# Mutations in a minibinder against a DUF3347 domain-containing protein

The target is a DUF3347 domain-containing protein from Prevotellaceae.

Target sequence: MKKFLFLIAVCCLTTTATKAQDVLNEIVKTSLSITNDTTLSREVRKAAVFKYDAMSYLRSKVLPPNVLLEQKISADSLNACIKMLNEQAYAMNQYVTLYQKRLSEAKKRNKGMVRSLFKQATIDHKLFNDSDTEITLAYFNRSDYPIQFCLDCDWIKTLAFIRSIDWSKI

Starting binder sequence: NEEREAFVEAYFLLFKGESLEEFRKRIELYRASHADERRSLARYMKSKGFTDEEIEEALDEFDDDYEFYIEIMSEVEEIREKQ

Folding the sequences together gives this model.
């Protein structure tokens, strides 16, 4: 986790130079606020920790510090990366929200299957095919965590898959 | 019932891109990991001060979830074999 926090700090410094409101930066800022708010439930705070680390991972893969600090990147390429980051961040936030909603609505006997379905979908739709399983599966293998998704997830494709399921029968 | 059928359909679609051999390996690994994951859950809950009764209830739920998942995956496997 300290490795992720360092990468976030560097990425945040570079993105604070942009003038536009940024979906990813807003999620990171909100998630940090929630994580540190001791008046909120443990479940809500742990979900915010997941969102923070998921966005940190995404940014580290799309705009790693060495590209931003040591190598020139064209304005067009930077804009394309920012657009991708924001689209994935938006989809990730919707995916987590939908997960929490479907889990809360599910009958007790079905909650495990709903959880497993959302969880497995994140590993089936990898974005980078990152071989670092210690990082990408950190939450996936944590049965004691409210969010057990793969960090290397194409959130847009995964959200589309989950939405295609007929939830009226579940 | 409709709930079971809906889960079978969802998981069939989720794993459609895997070969039958890859799908069977997934089920094997899931079965092989059950005891270790069960122990890890119990150990974690004990470290957090949960009572033996609370831990036993959680393990029962974990086992029920496991059995249901295996039932669904077994039905998905049967459908795929007939393809």
């Amino acid at each position: 986790m300290k490795k992720f926090l360092f990468l976030i700090a560097v990425c945040c410094l570079t993105t604070t130079a942009t003038k536009a409101q940024d979906v990813l930066n807003e999620i990171v800022k909100t998630s940090l606020s929630i994580t540190n708010d001791t008046t909120l439930s443990r479940e809500v705070r742990k979900a915010a920790v997941f969102k923070y680390d998921a966005m940190s991972y995404l940014r580290s893969k799309v705009l790693p510090p060495n590209v931003l600090l040591e190598q020139k990147i064209s304005a067009d390429s930077l804009n394309a990366c920012i657009k991708m980051l924001n689209e994935q961040a938006y989809a990730m936030n919707q995916y987590v929200t939908l997960y929490q909603k479907r889990l809360s609505e599910a009958k007790k006997r079905n909650k495990g299957m709903v959880r497993s379905l959302f969880k497995q979908a994140t590993i089936d739709h990898k974005l980078f095919n990152d071989s670092d399983t210690e990082i990408t599966l950190a939450y996936f293998n944590r049965s004691d965590y409210p969010i057990q998704f793969c960090l290397d997830c194409d959130w847009i494709k995964t959200l589309a898959f989950i939405r295609s399921i007929d939830w009226s029968k579940i | 019932n409709e709930e079971r059928e809906a889960f079978v359909e969802a998981y069939f679609l989720l794993f459609k891109g895997e070969s039958l051999e890859e799908f069977r390996k997934r089920i094997e690994l899931y079965r092989a990991s059950h005891a270790d994951e069960r122990r890890s859950l119990a150990r974690y809950m004990k470290s957090k001060g949960f009572t033996d009764e609370e831990i036993e209830e959680a393990l029962d739920e974990f086992d029920d979830d496991y059995e249901f998942y295996i039932e669904i995956m077994s039905e998905v496997e049967e459908i795929r074999e007939k393809q």

All structures here are computed, and so is every judgement that a change strengthens, weakens or preserves binding; nothing was measured.

## F68→I

On this prediction, F68→I would make binding weaker. F68 sits on helix 3 of the binder and packs against M113 of the target. The isoleucine keeps that contact, so the change at this position does not explain the result by itself. Elsewhere, binder residue D65 gains a salt bridge with R115 and packing on G112, while A6 loses its contact with K169 and Y69 loses its contact with M113. Those two losses may outweigh the gains, but this is only an inference. The parent sequence is unchanged.

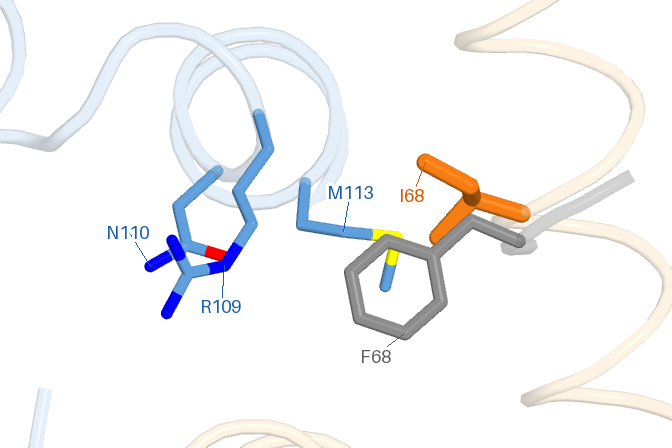
Close-up of F68→I, with the old side chain in gray, the new one in orange and target residues R109, N110 and M113 in blue. Only one of the repeated predictions is pictured each time, with dashes for its possible hydrogen bonds; the text follows the consensus of the predictions, so the two can differ.

## E3→M and L14→A

Predicted binding strength for the variant with E3→M and L14→A seems much lower than for the parent sequence. Both positions are on helix 1. E3 forms salt bridges with K107 and R109 of the target and a hydrogen bond to N110, and L14 packs against Q120, A121, D124 and F161. The model finds no reliable placement for either new side chain. Methionine has no charge to offer the basic residues, and alanine is much smaller than leucine; either change could be responsible, and this design does not separate them. The parent sequence stays as it was.

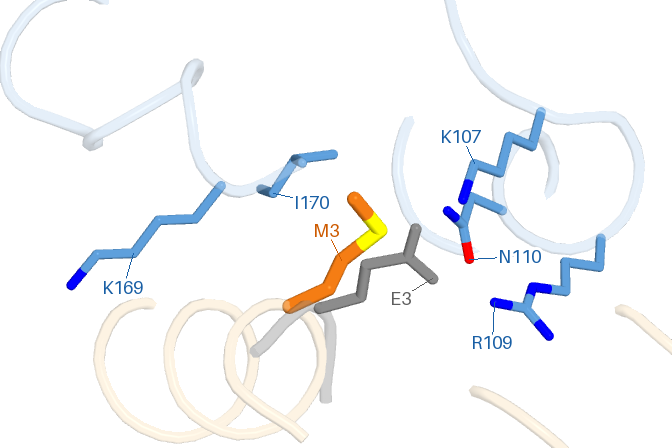
Close-up of E3→M, laid onto the earlier design's pose, with target residues K107, R109, N110, K169 and I170.

## F7→Y and E61→K

When F7→Y and E61→K are introduced into the parent sequence, predicted binding to the target declines sharply. F7, on helix 1, packs against N110, M113, V114 and I170 of the target. E61, on helix 3, forms a salt bridge with K108. Neither replacement is placed with confidence. The lysine at 61 would set positive charge against positive charge, while the tyrosine adds a polar hydroxyl to a largely nonpolar contact. Which matters more cannot be told from the pair. The parent sequence is retained.

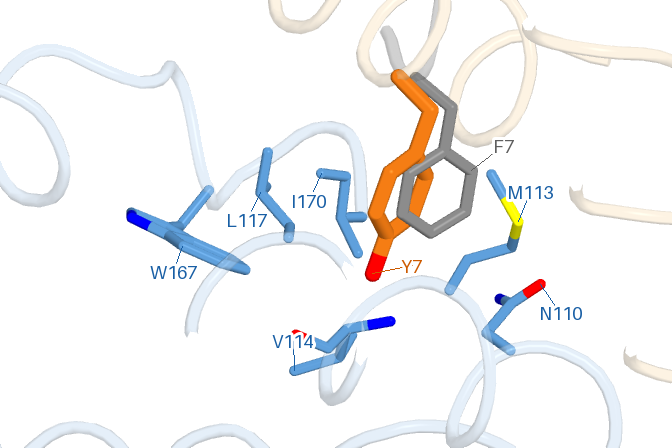
Close-up of F7→Y, laid onto the earlier design's pose, with target residues N110, M113, V114, L117, W167 and I170.

## L13→V and Y69→R

With L13→V and Y69→R applied, binding to the target is presumably much reduced. L13, on helix 1, makes only marginal contact with F161 of the target, whereas Y69, on helix 3, packs against M113. The model gives no dependable position for the valine or the arginine. Replacing an aromatic ring with a charged side chain beside a methionine is a plausible cause, although the two mutations were not tested apart. The parent sequence does not change.

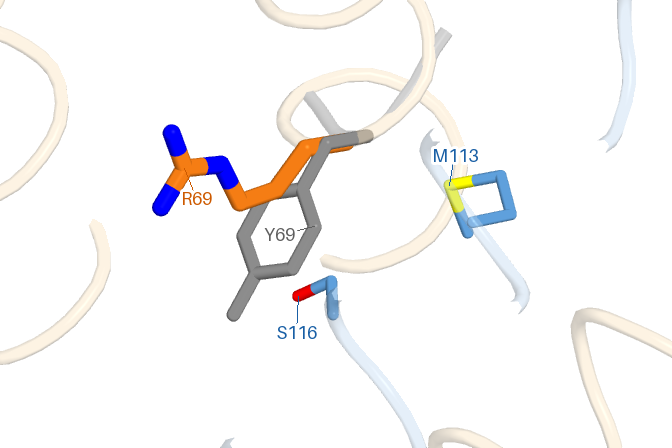
Close-up of Y69→R, laid onto the earlier design's pose, with target residues M113 and S116.

## A10→E

In this binder, A10→E greatly reduces predicted binding. A10 is a small residue on helix 1 that packs against L117 and I165 of the target. The glutamate that replaces it has no confidently modelled position. This is a single mutation, so the loss belongs to position 10. The likely reason is that a larger, negatively charged side chain suits neither the space nor the nonpolar partners that alanine meets. The parent sequence is kept.

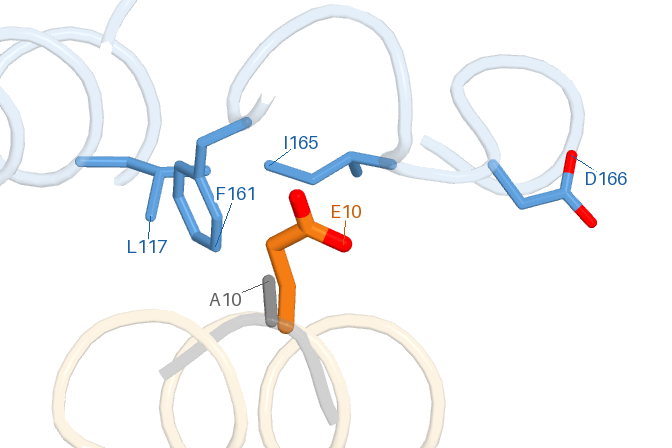
Close-up of A10→E, laid onto the earlier design's pose, with target residues L117, F161, I165 and D166.

## Y11→F and L13→K

When you put Y11→F and L13→K into the binder, predicted affinity for the target rises. Y11, on helix 1, packs against M113 and L117 of the target, and its side chain hydrogen-bonds to S116 and to the backbone of M113 and L117. Phenylalanine gives up those hydrogen bonds but packs against M113, S116 and L117. On the same helix, K13 now packs on F161, which L13 only grazed, and D65 gains a contact with G112. The fuller packing may compensate for the lost hydrogen bonds, but the pair leaves each mutation's share unknown. This design becomes the parent sequence.

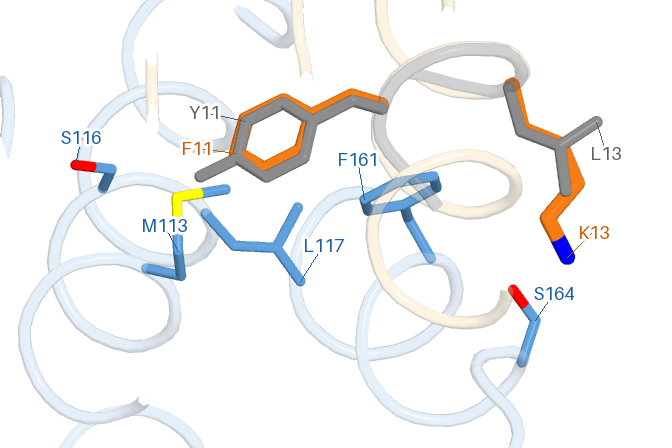
Close-up of Y11→F and L13→K, with target residues M113, S116, L117, F161 and S164.

## E75→K

On this prediction, E75→K would leave binding no different. E75 lies on helix 3 and has no steady contact with the target, and the lysine that replaces it has none either. Even a reversal of charge seems to matter little here, presumably because the side chain is not engaged with the target. The parent sequence remains the one carrying F11 and K13.

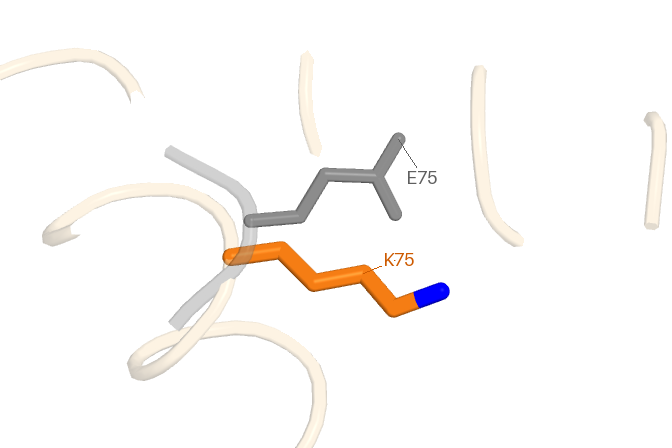
Close-up of E75→K, with no target residue close enough to be drawn.

## E3→D and S40→D

Predicted binding strength for the variant with E3→D and S40→D seems higher than for the parent sequence. E3 on helix 1 pairs with K107 and R109 of the target and hydrogen-bonds to N110. The shorter aspartate keeps the salt bridge with R109 and the hydrogen bond to N110, gives up K107, and packs on N110. A backbone-to-backbone hydrogen bond also appears between D3 and K169 of the target. Position 40, on helix 2, has no steady target contact before or after. The contacts therefore point to position 3, where the acid's charge is preserved, but the pair does not prove it. This design is the new parent sequence.

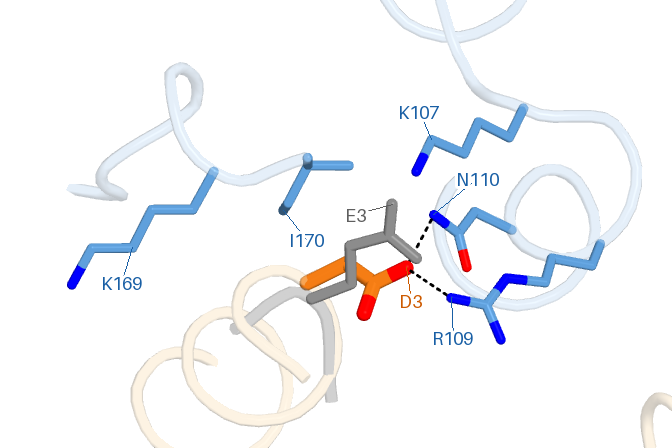
Close-up of E3→D, with target residues K107, R109, N110, K169 and I170.

## F15→L

When F15→L is introduced into the parent sequence, predicted binding to the target holds steady. F15 is on helix 1 and packs against Q120 of the target; the leucine packs against the same residue. Both side chains are bulky and nonpolar, which probably explains why one can stand in for the other. The parent sequence keeps F15.

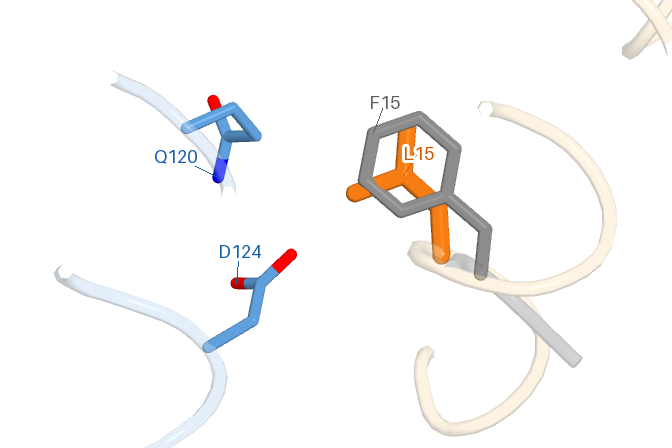
Close-up of F15→L, with target residues Q120 and D124.

## A6→P and A10→P

With A6→P and A10→P applied, binding to the target is presumably much reduced. Both alanines are on helix 1: A6 packs against K169 and I170 of the target, and A10 against L117 and I165. The prolines keep all of these contacts. The losses appear at D3, which no longer hydrogen-bonds to N110, packs on it or shares a backbone hydrogen bond with K169. Proline disfavors helical structure, so a disturbed helix 1 is a reasonable inference, with the two positions unresolved. The parent sequence stands.

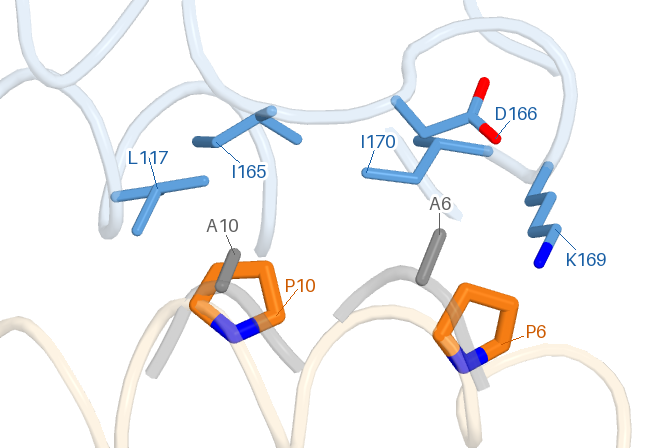
Close-up of A10→P and A6→P, with target residues L117, I165, D166, K169 and I170.

## F7→Y and F11→K

In this binder, F7→Y together with F11→K greatly reduces predicted binding. The two phenylalanines are on helix 1. F7 packs against N110, M113, V114 and I170 of the target, and F11 against M113, S116 and L117. Neither new side chain settles into a trustworthy position. A charged lysine is a poor match for the nonpolar M113 and L117, and may account for much of the loss, though the tyrosine could contribute. The parent sequence is unaltered.

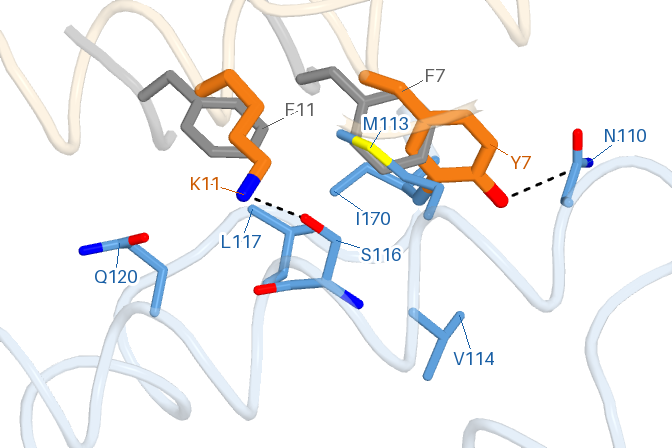
Close-up of F7→Y and F11→K, with target residues N110, M113, V114, S116, L117, Q120 and I170.

## F7→Y and R26→S

When you put F7→Y and R26→S into the binder, predicted affinity for the target falls steeply. Y7 on helix 1 still packs against N110, M113 and I170 of the target but loses V114. On helix 2, R26 forms a salt bridge with D124, and the uncharged serine makes no steady contact. K13 gains packing on F161, while D3 loses its packing on N110 and its backbone hydrogen bond with K169. Loss of the charge pair at 26 is one likely contributor, but the tyrosine changes at the same time. The parent sequence is kept.

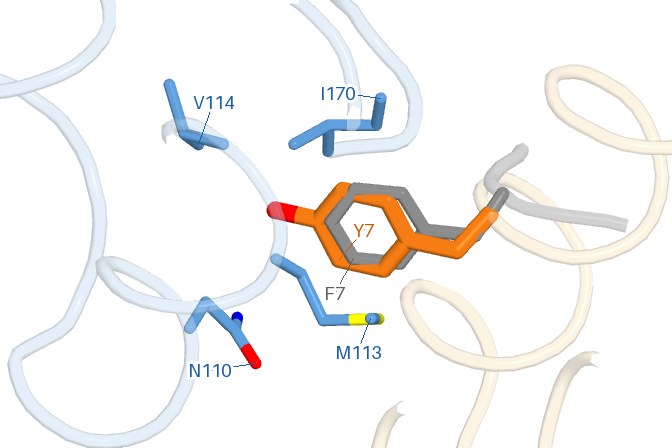
Close-up of F7→Y, with target residues N110, M113, V114 and I170.

## D3→L and F11→L

On this prediction, D3→L and F11→L would together make binding much weaker. D3 on helix 1 has a salt bridge with R109 of the target, a hydrogen bond to N110 and a backbone hydrogen bond with K169. F11, on the same helix, packs against M113, S116 and L117. Neither leucine is modelled with confidence. Leucine cannot replace the charge at position 3, which plausibly costs binding; what the lost aromatic ring costs at position 11 is not isolated. The parent sequence does not change.

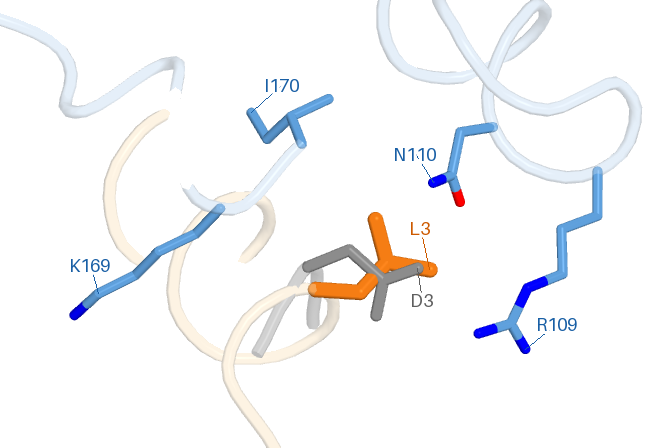
Close-up of D3→L, laid onto the earlier design's pose, with target residues R109, N110, K169 and I170.

## F68→Q

Predicted binding strength for the F68→Q variant seems level with the parent sequence. F68 on helix 3 packs against M113 of the target, and the glutamine does too. D3 loses its backbone hydrogen bond with K169, and F11 loses its contact with M113, yet the prediction barely registers either. The retained contact with M113 may help, but F68→I also kept it, in an earlier parent sequence, and was predicted to be weaker. The contacts do not resolve that difference. F68 stays in the parent sequence.

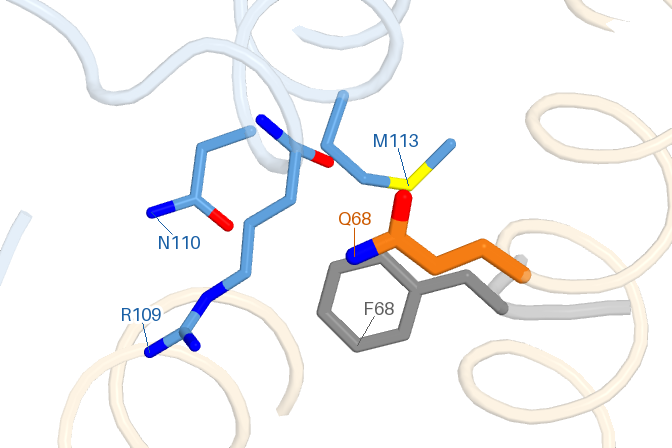
Close-up of F68→Q, with target residues R109, N110 and M113.

## F7→T

When F7→T is introduced into the parent sequence, predicted binding to the target declines sharply. F7 on helix 1 packs against N110, M113, V114 and I170 of the target, and the threonine has no confident placement among them. With only one mutation, the loss can be assigned to position 7. Threonine is smaller and more polar than phenylalanine, so it probably cannot supply the same nonpolar packing. The parent sequence is retained.

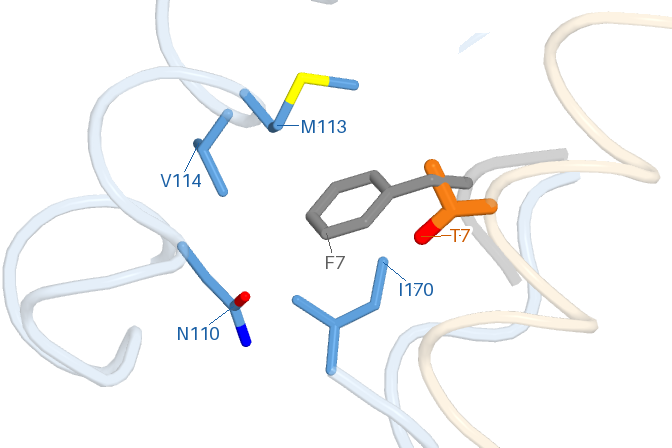
Close-up of F7→T, laid onto the earlier design's pose, with target residues N110, M113, V114 and I170.

## F7→W

With F7→W applied, binding to the target is presumably enhanced. The tryptophan on helix 1 keeps every target contact of F7, with N110, M113, V114 and I170, and adds packing on L117 and W167 as well as a hydrogen bond to N110. On helix 3, E61 also gains packing on K108. The larger aromatic side chain offers more surface to this mostly nonpolar site, which is the likely source of the gain. This design becomes the parent sequence.

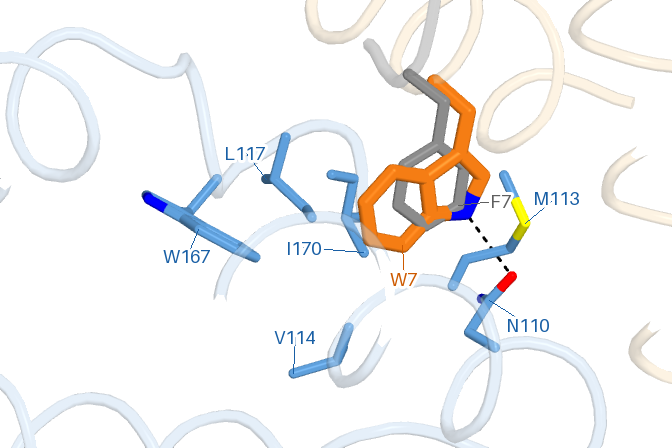
Close-up of F7→W, with target residues N110, M113, V114, L117, W167 and I170.

## A6→D and Y44→H

In this binder, A6→D together with Y44→H greatly reduces predicted binding. A6 on helix 1 packs against I170 of the target; D6 packs against I170 and K169. Y44 on helix 2 packs against D144, and H44 does the same. A10 loses its contact with I165, and two like-charged pairs come close: binder E18 with target D124, and binder K48 with target K46. That repulsion may contribute, but the contacts do not fully explain so large a loss or assign it to one mutation. The parent sequence stays as it was.

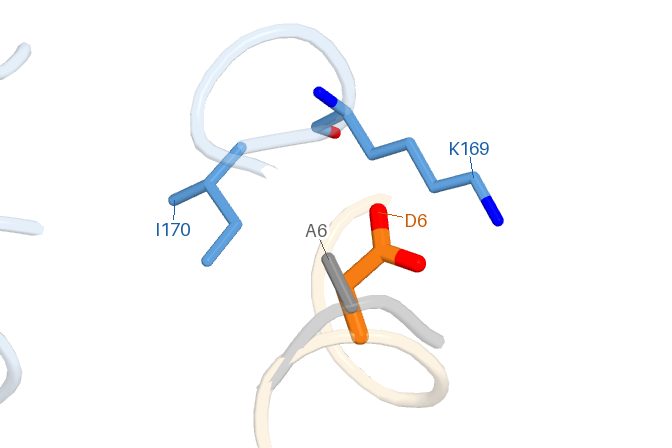
Close-up of A6→D, with target residues K169 and I170.

## D3→F and K48→Q

When you put D3→F and K48→Q into the binder, predicted affinity for the target falls. D3 on helix 1 forms a salt bridge with R109 of the target and a hydrogen bond to N110. F3 packs against R109, N110 and I170 but makes neither polar interaction. Position 48, on helix 2, has no steady target contact in either form. E18 comes near the like-charged D124, while R26 gains a salt bridge with it. Loss of the acid's charge opposite R109 is the likeliest reason, with K48→Q not excluded. The parent sequence remains the one carrying W7.

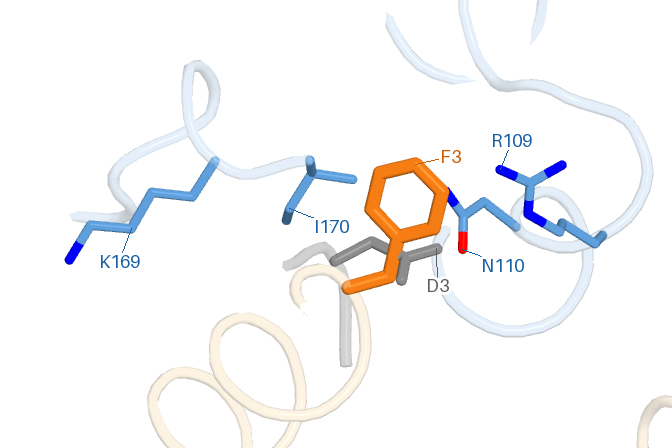
Close-up of D3→F, with target residues R109, N110, K169 and I170.

## The final design

The best design overall is the one completed by F7→W. It differs from the starting sequence by E3→D, F7→W, Y11→F, L13→K and S40→D, and its predicted binding is much stronger than that of the start.

Final binder sequence: NEDREAWVEAFFKLFKGESLEEFRKRIELYRASHADERRDLARYMKSKGFTDEEIEEALDEFDDDYEFYIEIMSEVEEIREKQ

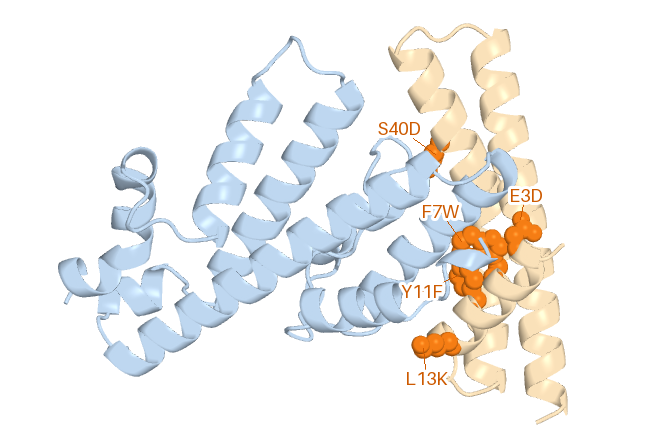
The whole final complex, with the target in pale blue, the binder in pale orange and the side chains that differ from the start as orange spheres.

## What this target wants from a binder

The predictions favor a binder whose helix 1 carries most of the interface. Position 7 is the clearest case. It wants a large aromatic side chain against N110, M113, V114 and I170, and tryptophan is favored over phenylalanine. Threonine alone is predicted to be costly. Tyrosine accompanies a large loss each time it appears, but always alongside another mutation, so caution is better founded than a ban.

Position 10 wants to stay small and nonpolar against L117 and I165: glutamate alone brings a large predicted loss. Alanine is also the favored choice at position 6, beside I170, though aspartate and proline were tried there only in combination.

Position 3 favors an acid facing R109 and N110. Methionine, leucine and phenylalanine all coincide with weaker predicted binding, each with a second mutation present. Position 11 appears to want phenylalanine against M113 and L117, and position 14 a leucine near F161, with the same reservation about paired changes. Lysine at 13 is part of a favorable pair, but its own contribution is unknown.

Helix 3 supports the interface around M113 through F68, Y69 and I72, while E61 offers negative charge to K108. Position 68 is hard to reduce to a rule, since glutamine is tolerated and isoleucine is not. Position 15 accepts phenylalanine or leucine, and position 75, away from the target, accepts a reversed charge.

What the predictions advise against, then, is charge placed among the nonpolar contacts of helix 1, loss of bulk at position 7, and, more tentatively, loss of the acid at position 3 or prolines within helix 1.